Substitutions in an antibody Fv against an Enterococcus durans LytTR protein

The target was a LytTR family DNA-binding domain-containing protein from Enterococcus durans, and the sequence used may represent a single domain. The site covered exposed strands, neighbouring loops and part of a helix. Every structure and binding effect described here was predicted by computation, and none was measured.

Target sequence: MPISKILFFESSHKSHRVEVHLKNRQFEIYGKLSDVVKMHPTFITSHKSFVVNIKNVRSVNTKERIVTFVNGETCYISHRFQKNLLSQLDSHH

Starting Fv: VH: QVQLVQSGGGLVQPGGSLRVSCAASGFTEDIFYMDWVRQAPGKGFEWVGRSNILVDAGTTEYAASVRGRFTISRHTSEDLLYLELNTVKTEDTAVYFCARAILRTIEKKIIPNGFGIWGQGTMVTVSS VL: DIQMTQSPSSVSASVGDRVIITCRASQGIDDELAWYQQKPGRAPRLLIYDASTLQSGVPSRFSGRGSGTEFTLTINSLQPEDFATYYCQQLDDLPFTFGGGTKVEIK

Predicted starting complex, target first:
Amino acid sequence: MPISKILFFESSHKSHRVEVHLKNRQFEIYGKLSDVVKMHPTFITSHKSFVVNIKNVRSVNTKERIVTFVNGETCYISHRFQKNLLSQLDSHH
Amino acid sequence: QVQLVQSGGGLVQPGGSLRVSCAASGFTEDIFYMDWVRQAPGKGFEWVGRSNILVDAGTTEYAASVRGRFTISRHTSEDLLYLELNTVKTEDTAVYFCARAILRTIEKKIIPNGFGIWGQGTMVTVSS
Amino acid sequence: DIQMTQSPSSVSASVGDRVIITCRASQGIDDELAWYQQKPGRAPRLLIYDASTLQSGVPSRFSGRGSGTEFTLTINSLQPEDFATYYCQQLDDLPFTFGGGTKVEIK
């Protein structure tokens, strides 16, 4: 499956698992978000619970602290990671 | 139909290196999980590692007993999974199996489960 | 690491007998447990996953129960082809550890 199909990663309710979000399905891997973010340069931390693929980010609403993806799904962005995420989006868009 | 066919293996001296191969055929899924499991002669099983097959790149996990010495890698053009055993010790003597986890779907979520498809096993003997 | 303790280590039984094999986990693993059958010189065969779900093609005389830390595999009415060694495996967390095995011998 191409990297381009991955929207974002989410920490699972179990601390040793990560959910991978695609356009219309999701699947689970064992691991941590800290490992996932190293897999590709377009994977950028947005929140302690989320790593986004900036190639699939449609918009960021800084007031609501929401990242919106190309398919309309959303995840959160925290204040800590906002500056870096916005900088990376500007560089790649 | 769906098969895992193994090759490689054999005799290797302590400190040496060896590669075991696992050829996957008949799979139609674009998401799958491949594991290596070993069984010492007359003994039970030890999980060796997992390759999460995600897109162009996957992640790998290893048992502590082999971490830093063994490497799981993939050759995508031939649907081959490799286990490279380096700096081998006599306690690495075992039959090595590759296996594929079955998948369960709950709503939109795909979850790996037990090992439903196994290769035939490849003997690796570490001896002077 | 999650330790899996399997008992008994072996059992001798006759065709038609009911055989029960127990597996205990050193910590809770919910229902993340699989059972395998292995015959000499062969690869294992998955019998049961999620503690109680029978894999496709496995005879209904095999059943699994349990959750948390204690699990059982039951073979109702043992058949000659059930002579094998049986293993449990936890799939809750890495590394995915196995029980020590139970050898079922036909009298």
């Amino acid at each position: 499956m191409p990297i381009s199909k991955i929207l974002f990663f989410e920490s699972s309710h179990k601390s040793h698992r990560v959910e991978v979000h695609l356009k219309n399905r999701q699947f689970e891997i064992y691991g941590k978000l800290s490992d996932v973010v190293k897999m590709h340069p377009t994977f950028i931390t947005s929140h302690k619970s989320f790593v986004v693929n900036i190639k699939n980010v449609r918009s960021v609403n800084t007031k609501e602290r929401i990242v919106t993806f190309v398919n309309g799904e959303t995840c959160y962005i925290s204040h800590r990671f906002q500056k870096n995420l916005l900088s990376q989006l500007d560089s790649h868009h | 139909q769906v098969q895992l066919v193994q090759s490689g293996g054999g005799l290797v001296q302590p400190g040496g290196s060896l590669r075991v191969s696992c050829a996957a055929s008949g799979f139609t899924e674009d998401i799958f999980y491949m594991d290596w499991v070993r069984q010492a002669p007359g003994k039970g099983f030890e999980w060796v590692g997992r390759s999460n097959i995600l897109v162009d790149a996957g992640t790998t996990e290893y048992a502590a007993s082999v971490r830093g010495r063994f490497t799981i890698s993939r050759h995508t053009s031939e649907d081959l999974l490799y286990l490279e055993l380096n700096t081998v010790k006599t306690e690495d003597t075992a039959v090595y199996f590759c296996a594929r986890a079955i998948l369960r779907t709950i709503e939109k979520k795909i979850i790996p489960n037990g090992f439903g498809i196994w290769g035939q096993g490849t003997m690796v003997t570490v001896s002077s | 690491d999650i330790q899996m303790t399997q008992s008994p280590s072996s059992v001798s039984a006759s065709v038609g007998d009911r055989v029960i094999i127990t597996c205990r986990a050193s910590q809770g693993i919910d229902d993340e447990l699989a059972w395998y059958q292995q015959k000499p010189g062969r690869a294992p065969r998955l019998l049961i996953y999620d503690a109680s779900t029978l894999q496709s093609g496995v005879p209904s005389r095999f059943s699994g129960r349990g959750s948390g830390t204690e699990f059982t595999l039951t073979i109702n009415s043992l058949q000659p082809e059930d002579f094998a060694t049986y293993y449990c495996q936890q799939l809750d967390d890495l590394p995915f550890t196995f029980g020590g095995g139970t050898k079922v011998e036909i009298k």

Residues are numbered sequentially along each chain, without an antibody numbering scheme. At the outset, the heavy chain lay along the target strand around Phe27 and reached the N-terminus, while the light chain faced target Lys14, His16, Arg17 and Tyr30. The starting Fv served as the current lead until a variant displaced it.

Round 1 combined heavy-chain I110L and P112T with light-chain D92N. Ile110 had lain against target Phe27 and made backbone hydrogen bonds with Gln26 and Glu28, Pro112 had grazed target Glu28 and Tyr30, and Asp92 had formed salt bridges with target Lys14 and Arg17. The variant came out behind in the prediction and could not be placed reliably. Losing the acidic charge or loosening CDR-H3 could each have contributed.

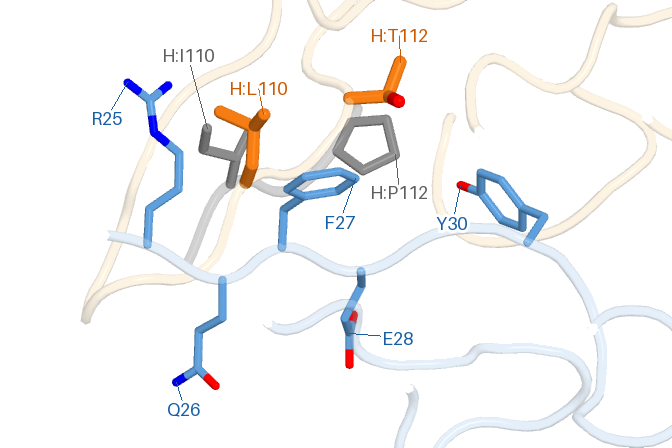
Heavy-chain I110L and P112T near target Gln26, Phe27, Glu28 and Tyr30, with old side chains in gray, new ones in orange and target residues in blue. These views use one predicted model apiece and draw its polar contacts as dashes; some don't hold up in repeat predictions, and the text doesn't count them.

Round 2 made heavy-chain V55L and P112R and light-chain F96D. Val55 had touched target Met1, Pro2, Ile3 and Ile6, Pro112 had sat at the edge of target Glu28 and Tyr30, and Phe96 had rested on that tyrosine. Predicted affinity was lower, and the binding position was uncertain. Placing charges where nonpolar side chains had flanked an aromatic ring may have been costly.

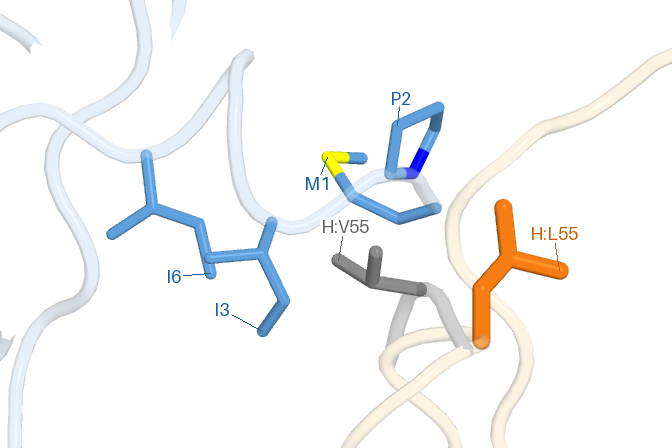
Heavy-chain V55L beside target Met1, Pro2, Ile3 and Ile6.

Round 3 tested heavy-chain Y33V alone, removing a hydrogen bond from the CDR-H1 tyrosine to the backbone of target Glu28. The substitution was predicted to strengthen binding, and the variant became the current lead. Val33 and heavy-chain Pro112 both now met target Phe27, although heavy-chain Ile31 left target Met1. A compact nonpolar side chain probably let the loops close around the ring, outweighing the lost bond.

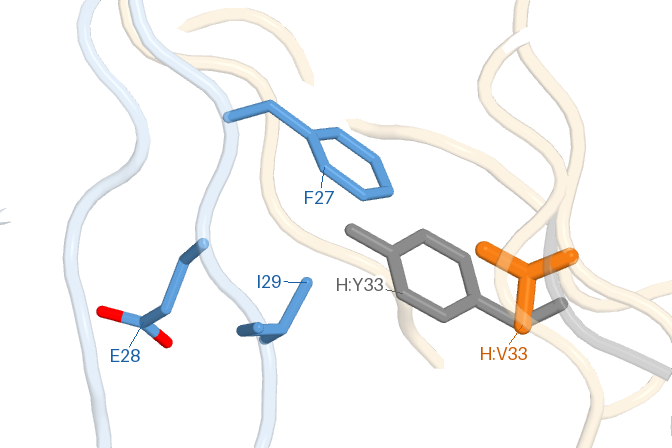
Heavy-chain Y33V with target Phe27, Glu28 and Ile29.

Round 4 introduced heavy-chain D30W, N52M and I110F. Asp30 had formed a salt bridge with target Arg25, Asn52 had touched target Ile29, and Ile110 had lain against target Arg25 and Phe27 while pairing with the strand's backbone. This design fell far behind in the prediction, with no dependable model of the complex. Added bulk and the loss of the acidic partner for Arg25 were both plausible causes.

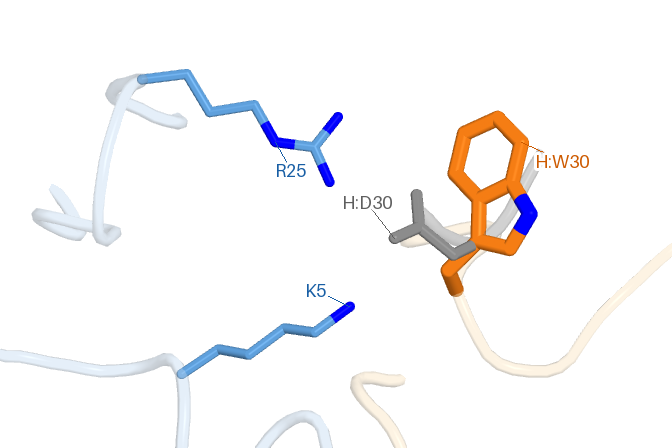
Heavy-chain D30W, laid onto the earlier design's pose, near target Lys5 and Arg25.

Round 5 made heavy-chain N52V, replacing the CDR-H2 asparagine that touched target Ile29. The variant was expected to be a weaker binder. Valine only brushed Ile29, and a new contact between heavy-chain Asp30 and target Met1 did not compensate. The branched side chain may have fitted less well despite being more hydrophobic.

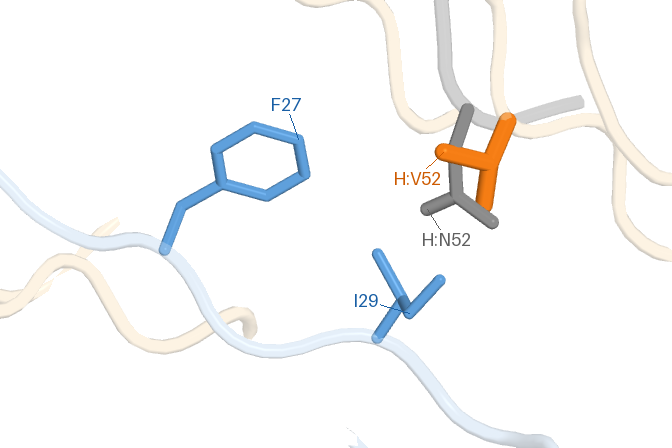
Heavy-chain N52V next to target Phe27 and Ile29.

Round 6 tried heavy-chain K108R, where the lysine's backbone had hydrogen-bonded to that of target Gln26. Predicted affinity was essentially unchanged, so the current lead stayed. Arginine kept the backbone bond and added a salt bridge with target Glu73. Exposed charge pairs often gain little over their interactions with water, which may have applied here.

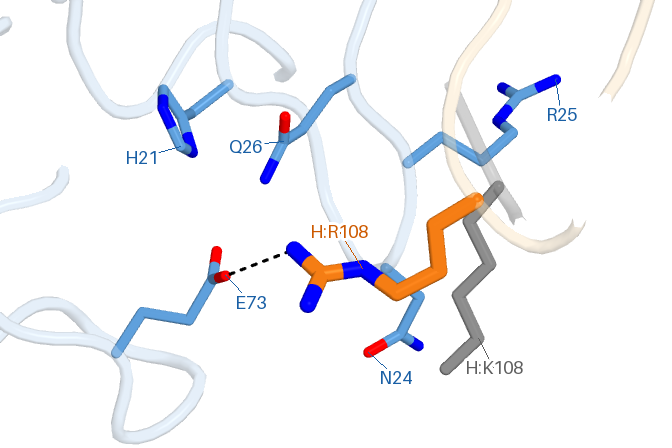
Heavy-chain K108R with target Asn24, Arg25, Gln26 and Glu73.

Round 7 brought together heavy-chain L54M and I110K and light-chain D93K. Leu54 and Ile110 had both leaned on target Phe27, and Asp93 had touched target His16. The set was predicted to weaken binding greatly, and no trustworthy pose emerged. Lys110 would have put a positive charge by target Phe27 and Arg25, and Lys93 another near an already basic patch, though neither was tested separately.

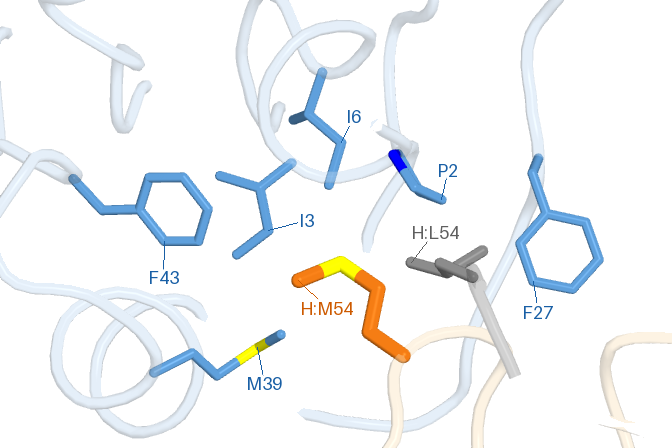
Heavy-chain L54M, laid onto the earlier design's pose, near target Ile3, Ile6, Phe27 and Met39.

Round 8 lengthened the acid that touched target His16, through light-chain D93E. The variant came out level with the current lead in the prediction and was not kept. Glutamate retained the contact and added a hydrogen bond to the histidine, perhaps too exposed to matter.

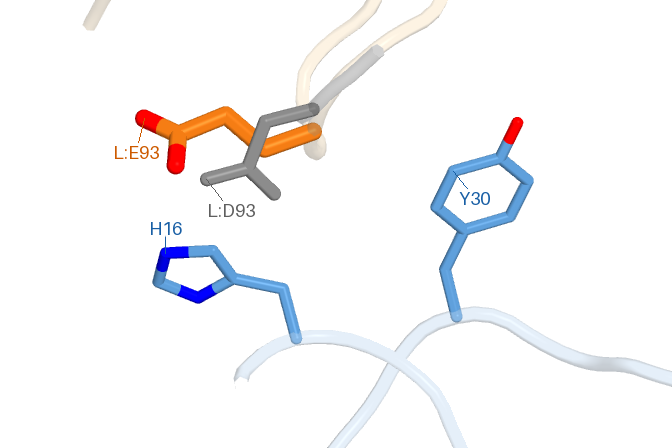
Light-chain D93E beside target His16 and Tyr30.

Round 9 combined heavy-chain R50K and P112D with light-chain D92T and D93S. Arg50 had skimmed target Tyr30, Pro112 had rested on target Phe27, Asp92 had paired with target Lys14 and Arg17, and Asp93 had touched target His16. Predicted affinity was much lower, and the Fv could not be positioned with confidence. Removing the Asp92 charge and putting an acid beside Phe27 seemed the likeliest liabilities.

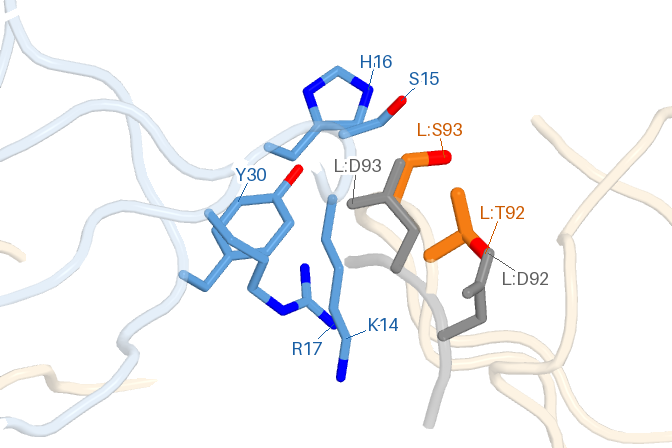
Light-chain D92T and D93S near target Lys14, His16, Arg17 and Tyr30.

Round 10 changed CDR-H2 with heavy-chain L54I, V55E and A57F. Leu54 had contacted target Phe27, Val55 had touched target Pro2, and Ala57 had scarcely reached target Ile3. The variant came out ahead in the prediction and took over as the current lead. Ile54 met target Leu22 as well as Phe27, and Glu55 formed salt bridges with target Lys5 and Arg25. Phe57 settled among target Ile3, Ile6, Phe9, Met39 and Phe43. Covering a hydrophobic patch and matching nearby charges both probably helped, but their shares could not be separated.

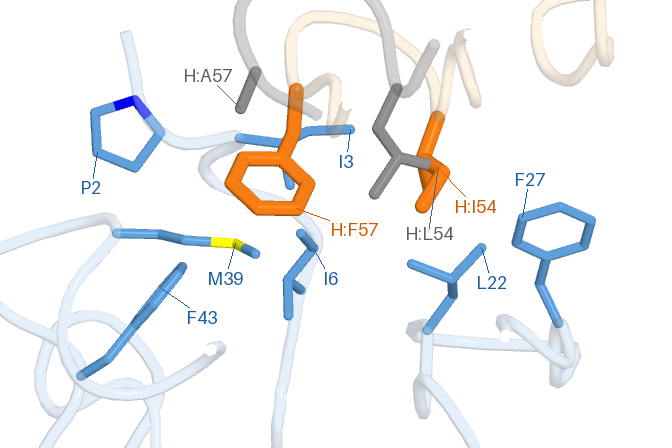
Heavy-chain A57F and L54I among target Ile3, Ile6, Leu22, Phe27, Met39 and Phe43.

Round 11 made heavy-chain I31T, I54Y and K109Y and light-chain F96M. Ile31 had lain against target Arg25 and Phe27, Ile54 against target Leu22 and Phe27, and Phe96 against target Tyr30, while Lys109 had formed a salt bridge with target Glu19. The result was expected to be a weaker binder. Thr31 hydrogen-bonded to target Arg25, and Tyr109 to target Glu19 and Glu28. However, Tyr54 traded target Leu22 for Ile29, Met96 hardly reached target Tyr30, and heavy-chain Asn52 lost target Phe27. The new polar bonds apparently did not repay the poorer packing.

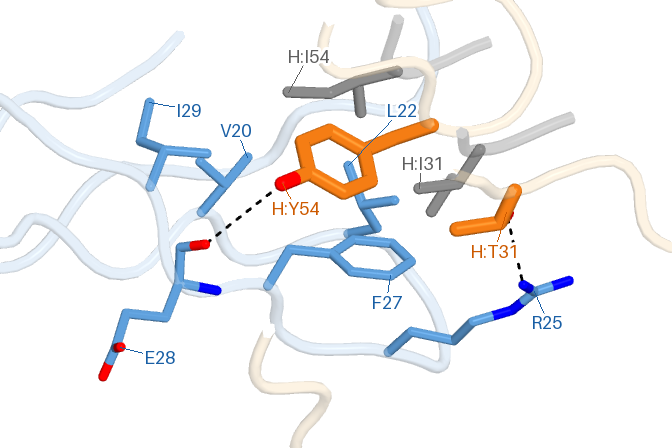
Heavy-chain I54Y and I31T around target Leu22, Arg25, Phe27 and Ile29.

Round 12 tested heavy-chain V33W, enlarging the valine that sat against target Phe27. This was predicted to weaken binding. Tryptophan still touched Phe27, but heavy-chain Asn52 lost both that ring and target Ile29, and heavy-chain Lys108 left target Arg25. Despite new contacts with target Pro2, Asn24 and Tyr30, the large indole seemed to push its neighbours out of place.

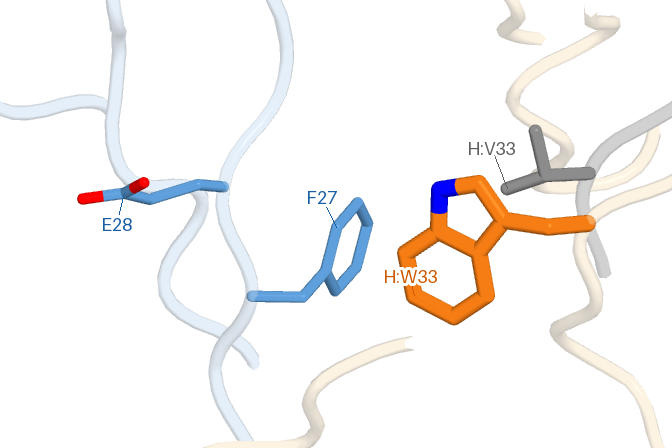
Heavy-chain V33W with target Phe27 and Glu28.

Round 13 paired heavy-chain V33W with E107R and K109S on the same chain. Val33 had touched target Phe27, Glu107 had lacked a stable target contact, and Lys109 had bridged to target Glu19 while touching Gln26 and Glu28. The design came out behind in the prediction. Trp33 met Phe27, Arg107 found no lasting partner, and Ser109 hydrogen-bonded to Glu19. Heavy-chain Asp56 gained a hydrogen bond to target Ser4, but the contacts lost in round 12 were lost again, suggesting the same crowding.

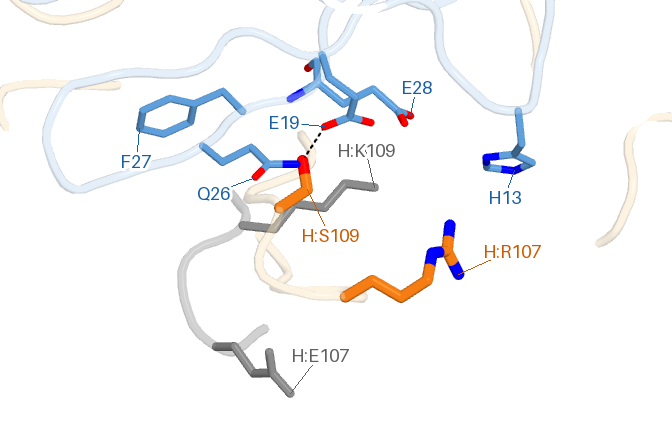
Heavy-chain K109S and E107R near target His13, Glu19, Gln26 and Glu28.

Round 14 used heavy-chain V33W, T59G and K109S, replacing residues that had contacted target Phe27, Met39 and Glu19, respectively. Predicted affinity was about the same, and the current lead remained. Trp33 and Ser109 behaved as before, while Gly59 kept only a faint contact with Met39. Heavy-chain Asn52 again lost its contacts, but neighbouring Ile53 gained a backbone hydrogen bond with target Met1 and touched Phe27, and heavy-chain Ile54 moved from target Leu22 to Ile3. Glycine may have let CDR-H2 rearrange around the tryptophan.

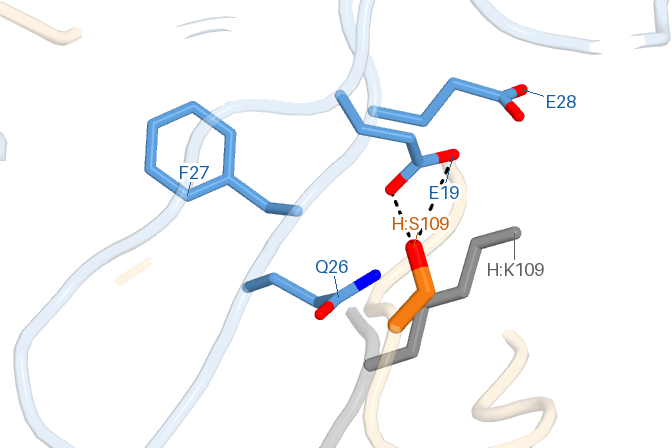
Heavy-chain K109S with target Glu19, Gln26, Phe27 and Glu28.

Round 15 made heavy-chain V33R, again replacing the valine against target Phe27. The variant was expected to be a far weaker binder and gave no reliable pose. A long, charged side chain was probably hard to bury in this close, largely nonpolar space.

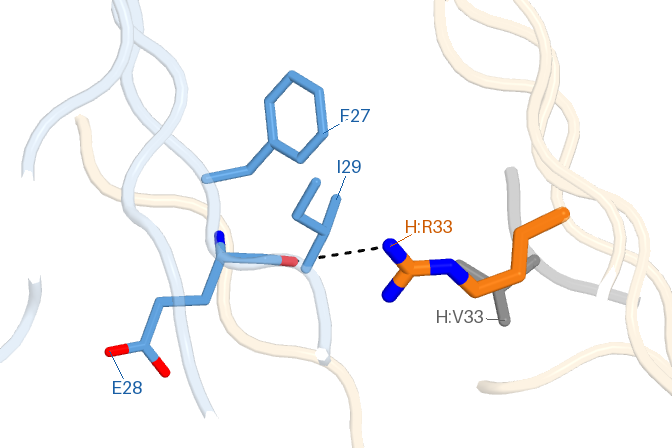
Heavy-chain V33R facing target Phe27, Glu28 and Ile29.

Round 16 isolated light-chain D93S, at an aspartate that by then only grazed target His16 and Tyr30. The prediction showed no appreciable change, and the substitution was not adopted. Serine retained just a marginal contact with Tyr30. The position appeared to contribute little, making D93S an unlikely main cause of the round 9 result.

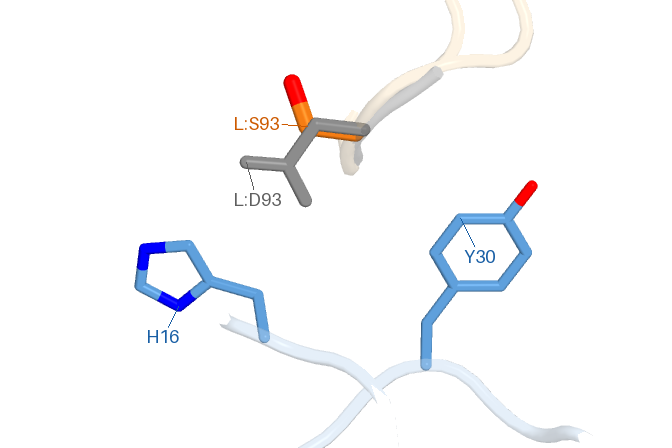
Light-chain D93S near target His16 and Tyr30.

Round 17 altered CDR-H3 with heavy-chain E107R, K108R, K109S and I111T. Glu107 had had no steady partner, Lys108 had touched target Arg25 and bonded to the Gln26 backbone, Lys109 had paired with target Glu19, and Ile111 had brushed target Glu28. Predicted affinity was higher, and this became the current lead. Arg107 reached target His13, while Arg108 only skimmed target Gln26. Ser109 hydrogen-bonded to target Glu19 and the Glu28 backbone, and Thr111 rested against Glu28. Heavy-chain Asp56 also gained hydrogen bonds to target Ser4. Smaller polar side chains may have seated the loop better, though no single substitution could be credited.

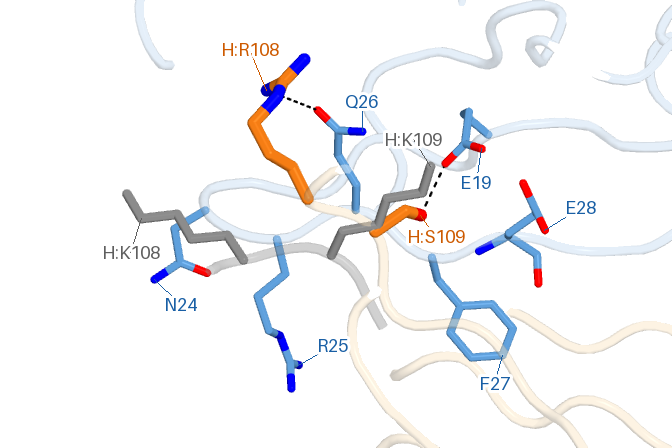
Heavy-chain K109S and K108R along target Glu19, Arg25, Gln26 and Glu28.

Round 18 combined heavy-chain D56W and T111R with light-chain L91I and D92Q. Asp56 had nestled against the target's N-terminal loop, hydrogen-bonding to Ser4 and the Lys5 backbone, and Thr111 had touched target Glu28. The Leu91 backbone had bonded to target Tyr30, and Asp92 had formed salt bridges with target Lys14 and Arg17. The variant came out behind in the prediction. Arg111 gained a salt bridge with target Glu28 and Ile91 a backbone bond to target Arg17, but Trp56 touched only target Pro2, and Gln92 had hydrogen bonds in place of the salt bridges. Losing the two aspartates probably outweighed the gains.

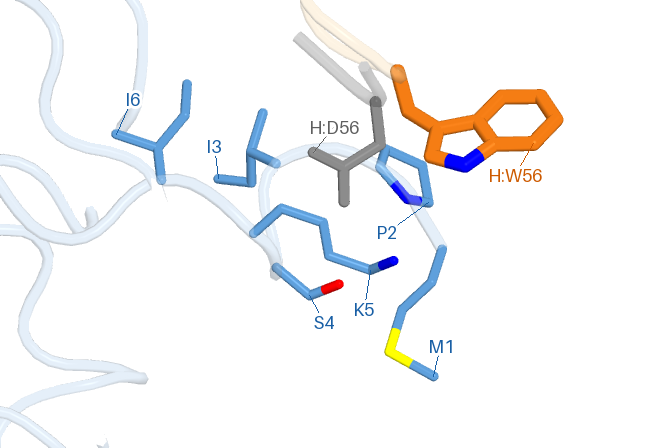
Heavy-chain D56W beside target Pro2, Ile3, Ser4 and Lys5.

The best design overall came from round 17. It carried heavy-chain Y33V, L54I, V55E, A57F, E107R, K108R, K109S and I111T, with the light chain unchanged. It came out far ahead of the starting Fv in the prediction, with moderate confidence in the modelled interface.

Final Fv: VH: QVQLVQSGGGLVQPGGSLRVSCAASGFTEDIFVMDWVRQAPGKGFEWVGRSNIIEDFGTTEYAASVRGRFTISRHTSEDLLYLELNTVKTEDTAVYFCARAILRTIRRSITPNGFGIWGQGTMVTVSS VL: DIQMTQSPSSVSASVGDRVIITCRASQGIDDELAWYQQKPGRAPRLLIYDASTLQSGVPSRFSGRGSGTEFTLTINSLQPEDFATYYCQQLDDLPFTFGGGTKVEIK

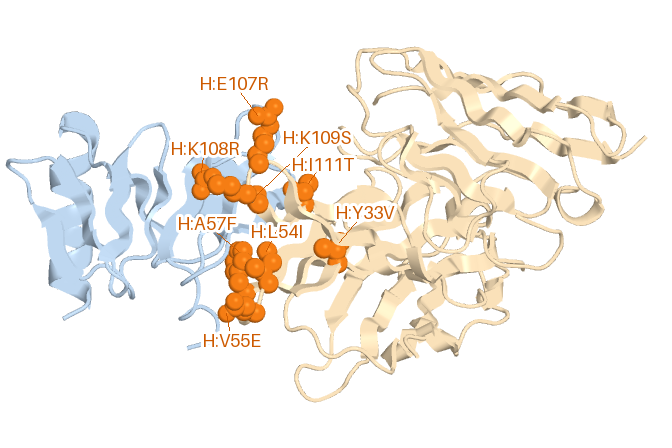
The whole final complex, with the target in pale blue, the binder in pale orange and side chains that differ from the start as orange spheres.

The predictions favored compact nonpolar side chains around target Phe27, supplied by heavy-chain Ile31, Val33, Ile54, Ile110 and Pro112, with the Ile110 backbone paired to target Gln26 and Glu28. They favored aromatic rings at heavy-chain 57, against the patch around target Ile6 and Phe43, and at light-chain 96, against target Tyr30. Acids at heavy-chain 30 and 55 and light-chain 30, 32 and 92 matched target Lys5, Lys14, Arg17 and Arg25. Small polar residues at heavy-chain 56, 109 and 111 suited target Ser4, Glu19 and Glu28. Much of this rested on grouped substitutions or on modelled contacts alone.

Single substitutions argued against arginine at heavy-chain 33, tryptophan there without other changes, and valine in place of heavy-chain Asn52. Every variant that replaced heavy-chain Ile110, heavy-chain Pro112 or light-chain Asp92 also fell behind in the prediction, though always alongside other changes. Extra polar contacts from heavy-chain 108 or light-chain 93 brought no predicted gain on their own.